The target is the uncharacterized protein YtzB from Bacillus subtilis.

Target sequence: MKLRHLLLGAGLGICTAVVVRQYVMKPYISSEKALRIVKSAFKQRGPIDGSWIYTQPEPYNINGETVQVYKTGITRSAFGELEQYEVMVDAKTGEIVDVIDTIAS

Starting minibinder sequence: GPAKYSKKYKKRLFLARPKDPDDPELEIALVIIYVDENGNPAEDAIEMLKRIFGDGFELEPYHEQ

Every structure and binding effect described here is a computational prediction, not a measurement.

## Candidate 1

E27R changes a binder loop residue that lies against the target's Y54, near the target's similarly charged E58. The candidate is predicted to bind far better and becomes the best design so far. R27 keeps the Y54 contact and forms a salt bridge with E58. Relief of the acid-to-acid repulsion, the new pairing, or both probably outweigh its closeness to the target's positive K71.

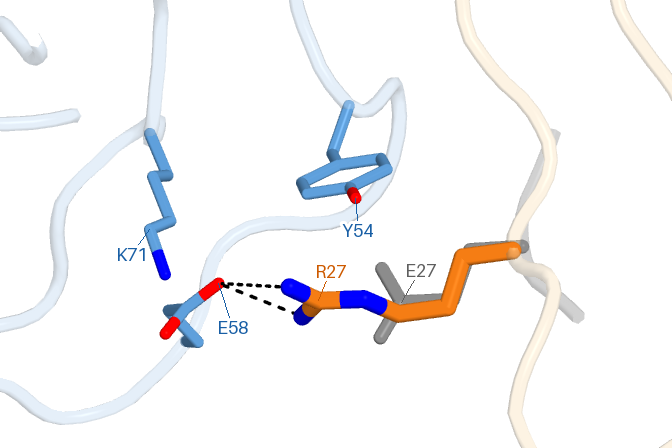
E27R beside target residues Y54, E58 and K71, with the old side chain gray, the new one orange and the target blue. Only one of the repeated predictions is pictured each time, with dashes for its possible hydrogen bonds; the text goes by what most predictions agree on, which may be fewer bonds.

## Candidate 2

In K11V+I28S, the original lysine, on the binder's first strand, hydrogen-bonds to the backbone of target I48, and the loop isoleucine bonds through its own backbone to target T55. Predicted binding is reduced, and neither substitution is kept. S28 preserves the backbone bonds, but valine cannot replace the lysine's bond, a plausible cause that the pair does not isolate.

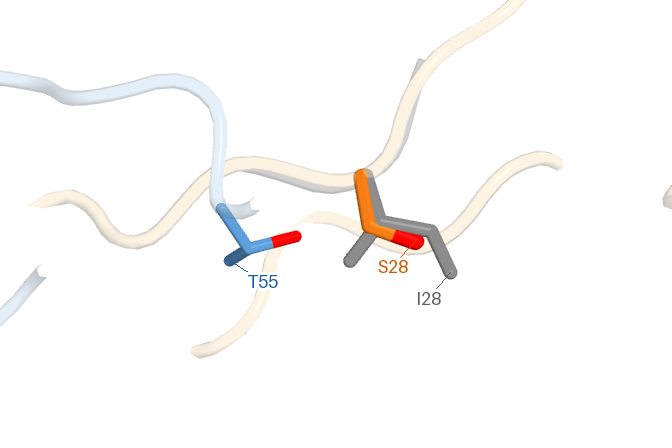
I28S beside target T55.

## Candidate 3

I28E+I52N alters the same backbone partner of target T55, along with a binder helix residue resting on target W52. This candidate outperforms the best design so far in silico, and both substitutions carry forward. E28 adds a side-chain hydrogen bond to T55, while N52 only grazes the target's W52, Y54 and Q84. The added bond may secure the loop, although either change could contribute.

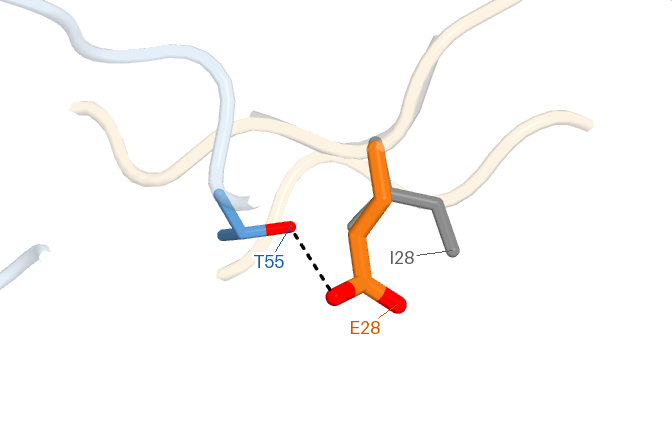
I28E beside target T55.

## Candidate 4

K4R+V31N replaces a loop lysine that forms a salt bridge with target D49 and a hydrogen bond with target S77, and a second-strand valine lying on target W52. The pair is predicted to impair binding severely and is dropped. R4 finds no lasting partner, and N31 merely brushes the target's S51 and W52. Lost polar bonds, lost nonpolar packing on the tryptophan, or both may be responsible.

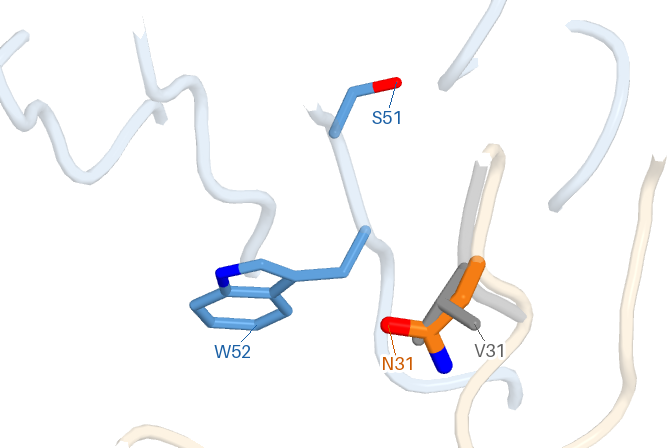
V31N with target S51 and W52.

## Candidate 5

E28H exchanges the glutamate whose backbone and side chain both bond to target T55. It scores far below the best design so far, so E28 stays. Histidine retains only the backbone bonds, suggesting that its ring cannot reach the threonine as the flexible glutamate does. Binder K4 also loses its bonds to the target.

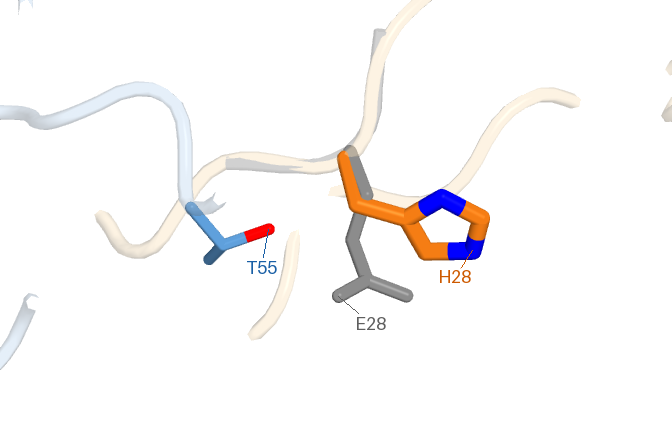
E28H beside target T55.

## Candidate 6

I32T+Y62H changes a second-strand isoleucine that touches L35 and K39 on a target helix, and a loop tyrosine hydrogen-bonded to target E32. Predicted binding is essentially unchanged, and the pair is not kept. T32 trades the packing for a hydrogen bond to K39 and retains the backbone bond to target S51, while H62 still bonds to E32. Gains and losses may roughly cancel.

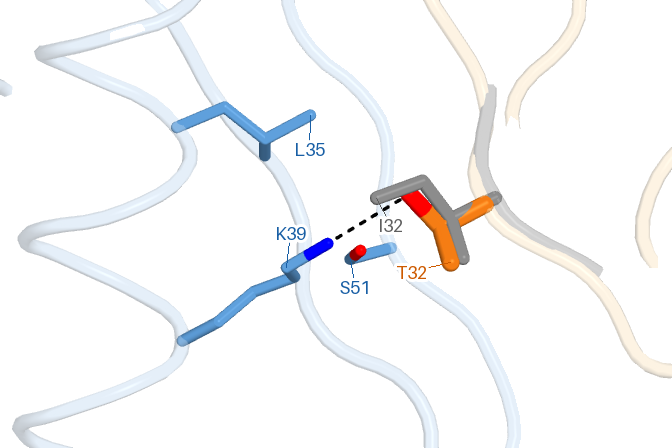
I32T with target L35, K39 and S51.

## Candidate 7

Y5L+R27Q replaces a loop tyrosine resting on target D49 and the arginine that contacts target Y54 and E58. The candidate is predicted to bind far worse and is set aside. L5 makes no stable contact, and neighboring binder K4 loses its bonds. Q27 keeps Y54 but gives up the salt bridge. The damage could arise at either site.

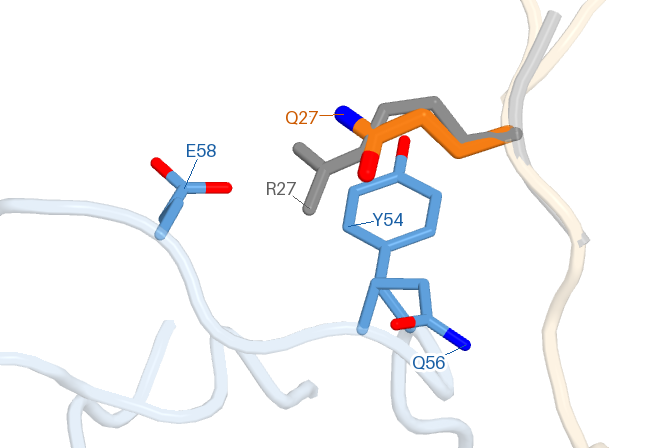
R27Q with target Y54, Q56 and E58.

## Candidate 8

I32N acts alone on the isoleucine lying against target L35 and K39. It scores about level with the best design so far and is not adopted. N32 keeps just the backbone bond to target S51, which suggests that nonpolar packing at this position is dispensable.

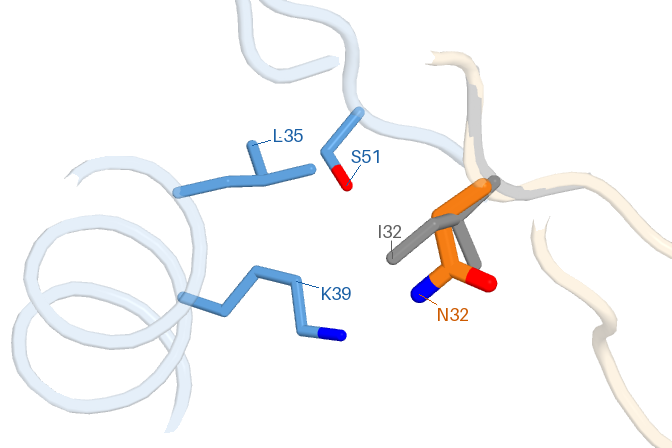
I32N with target L35, K39 and S51.

## Candidate 9

I32D+F57Y changes that same neighbor of target L35 and K39, plus a third-strand phenylalanine with no lasting target contact. Predicted binding is slightly improved, and both substitutions are retained. D32 forms a salt bridge with K39 and keeps the backbone bond to target S51, while Y57 remains unengaged. Charge pairing is the likelier explanation, though an indirect effect of Y57 is possible. Binder K4 loses its bonds, perhaps limiting the gain.

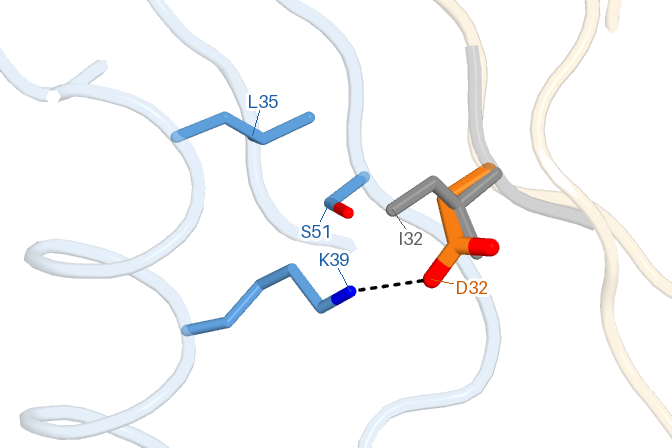
I32D with target L35, K39 and S51.

## Candidate 10

F53L alters a binder helix residue nestled against target W52 and Y54. It scores slightly above the best design so far and takes its place. Leucine touches both rings, so an aromatic side chain seems unnecessary. Binder M48 now reaches target L82, and binder N52 bonds to target T75, hinting that the smaller residue lets the helix settle more favorably.

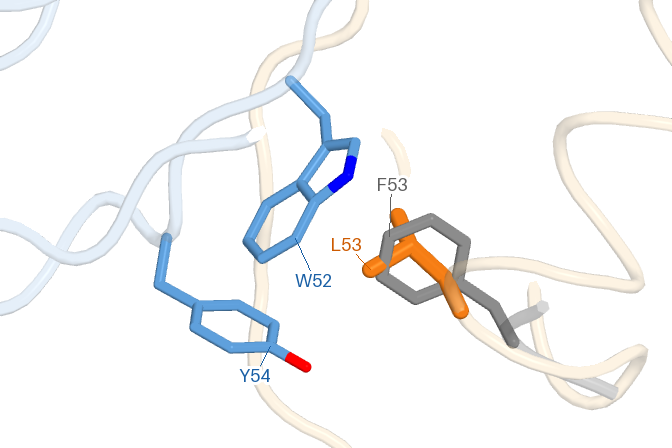
F53L with target W52 and Y54.

## Candidate 11

E28Y+A29Q replaces the glutamate bonded to target T55 and the adjacent strand alanine, which sits against target Y54. The candidate underperforms by a wide margin in silico and is discarded. Y28 loses the side-chain bond to T55, as histidine does. Q29 still touches Y54, but binder V31 comes off target W52. The missing bond, crowding by larger side chains, or both could explain the result.

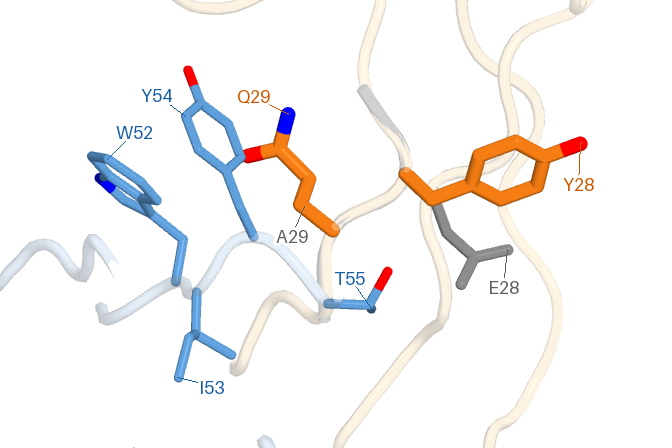
E28Y+A29Q with target W52, I53, Y54 and T55.

## Candidate 12

L30R changes a second-strand leucine that fits against the target's E32, I53 and T55. It is predicted to impair binding greatly, so L30 remains. R30 gains a salt bridge with E32 and keeps both the T55 contact and the backbone bond to I53, but no longer packs against I53. A charge pair apparently cannot compensate for the leucine's nonpolar fit.

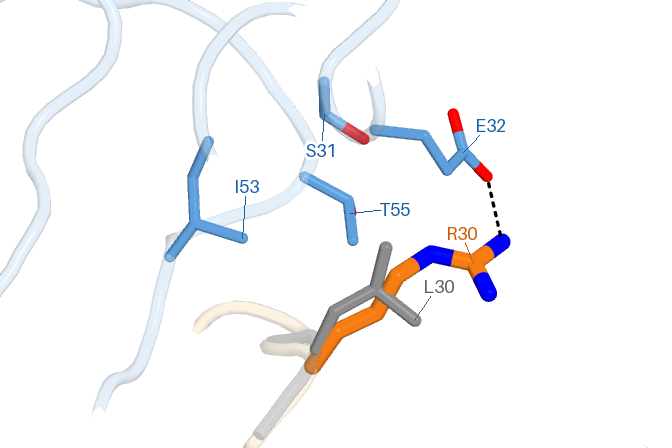
L30R with target S31, E32, I53 and T55.

## Candidate 13

Y34R replaces a second-strand tyrosine lying on target D49. Predicted binding is about the same, and the tyrosine is kept. R34 makes only glancing contact with D49 and forms no salt bridge. Opposite charges evidently need suitable geometry as well as proximity.

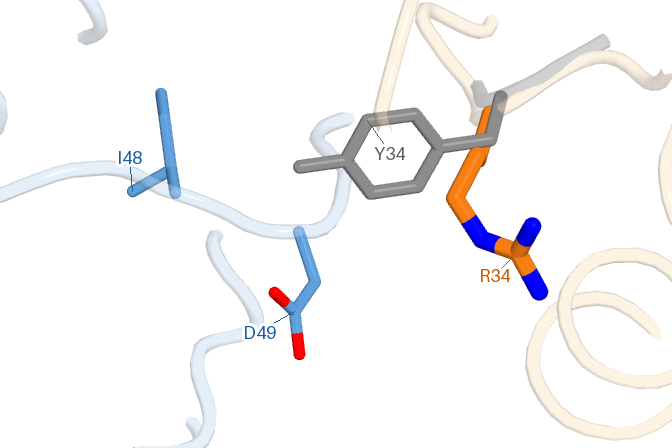
Y34R with target I48 and D49.

## Candidate 14

L13V+E28Q changes a first-strand leucine that skims target L35, and the glutamate bonded to target T55. The candidate performs on a par with the best design so far in silico and is not carried forward. V13 has no persistent contact, while Q28 preserves the hydrogen bonds to T55, including the side chain's. Position 28 therefore seems to depend on reach and hydrogen bonding more than on charge.

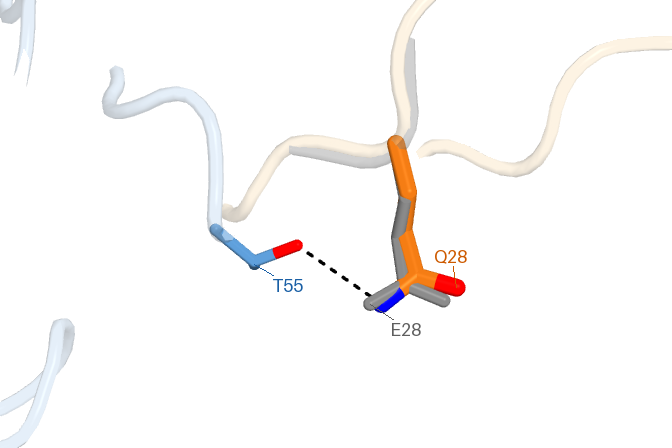
E28Q beside target T55.

## Candidate 15

G1S+Y62K alters the binder's first residue, which has no regular target partner, and the tyrosine that touches and hydrogen-bonds to target E32. Predicted binding is effectively unchanged, and neither substitution is adopted. S1 bonds to target S77, and K62 forms a salt bridge with E32, which appears to accept varied polar partners. Binder N52 loses its bonds to target T75 and Q84, possibly offsetting any gain.

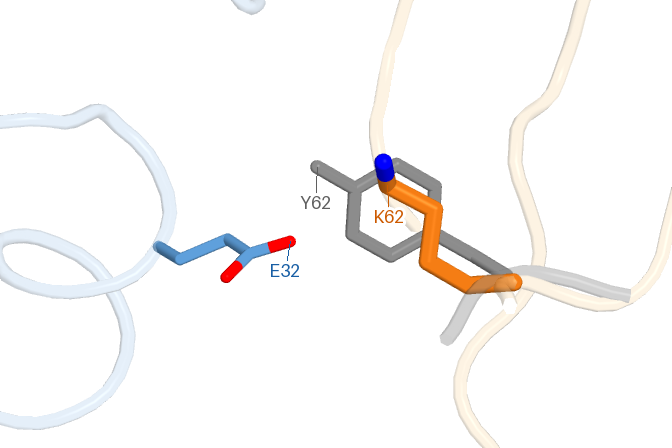
Y62K beside target E32.

## Candidate 16

D22N+R27Q replaces a loop aspartate with no stable target contact and the arginine that rests on target Y54 and pairs with target E58. It scores about even with the best design so far, which stands. N22 stays unengaged, and Q27 keeps Y54 while shedding both the salt bridge and the like-charge approach to target K71. This suggests that E27R helps mainly by removing an acid, and that candidate 7 suffers from Y5L or from its different sequence background.

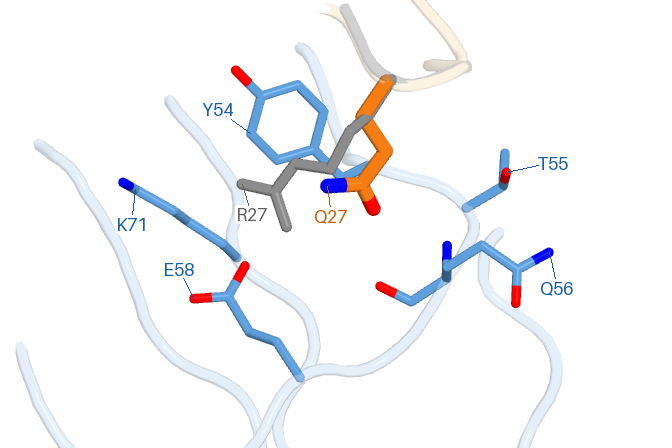
R27Q with target Y54, T55, Q56, E58 and K71.

## What the target favors

The best design overall is candidate 10, which carries E27R+I28E+I32D+I52N+F53L+F57Y. It is predicted to bind far better than the starting design, and its interface is modelled with confidence.

Final sequence: GPAKYSKKYKKRLFLARPKDPDDPELREALVDIYVDENGNPAEDAIEMLKRNLGDGYELEPYHEQ

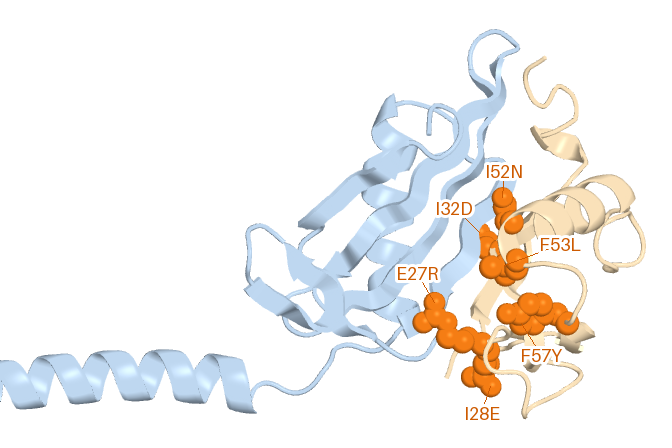
The final complex, with the target pale blue, the binder pale orange and side chains that differ from the start as orange spheres.

The predictions favor a binder whose backbone at positions 28, 30 and 32 pairs with the target's T55, I53 and S51. Along this stretch they prefer arginine or glutamine at 27, near target E58; glutamate or glutamine at 28, to hydrogen-bond with T55; and a nonpolar leucine at 30, against I53. The binder's compact A29 and V31, together with L53, cover the target's W52 and Y54, although positions 29 and 31 are varied only in paired substitutions. In the final model, binder K11 also bonds to the backbone of target I48, while binder M48 and N52 engage the target's T75, L82 and Q84.

Binder positions 32, 34 and 62 appear more tolerant, with perhaps a small advantage for aspartate at 32, opposite target K39. The predictions argue against an acid at 27, a ring at 28 and arginine at 30, even though the last gains a salt bridge. More tentatively, they discourage a larger residue at 29, a polar one at 31, and removal of the binder's Y5 or K11.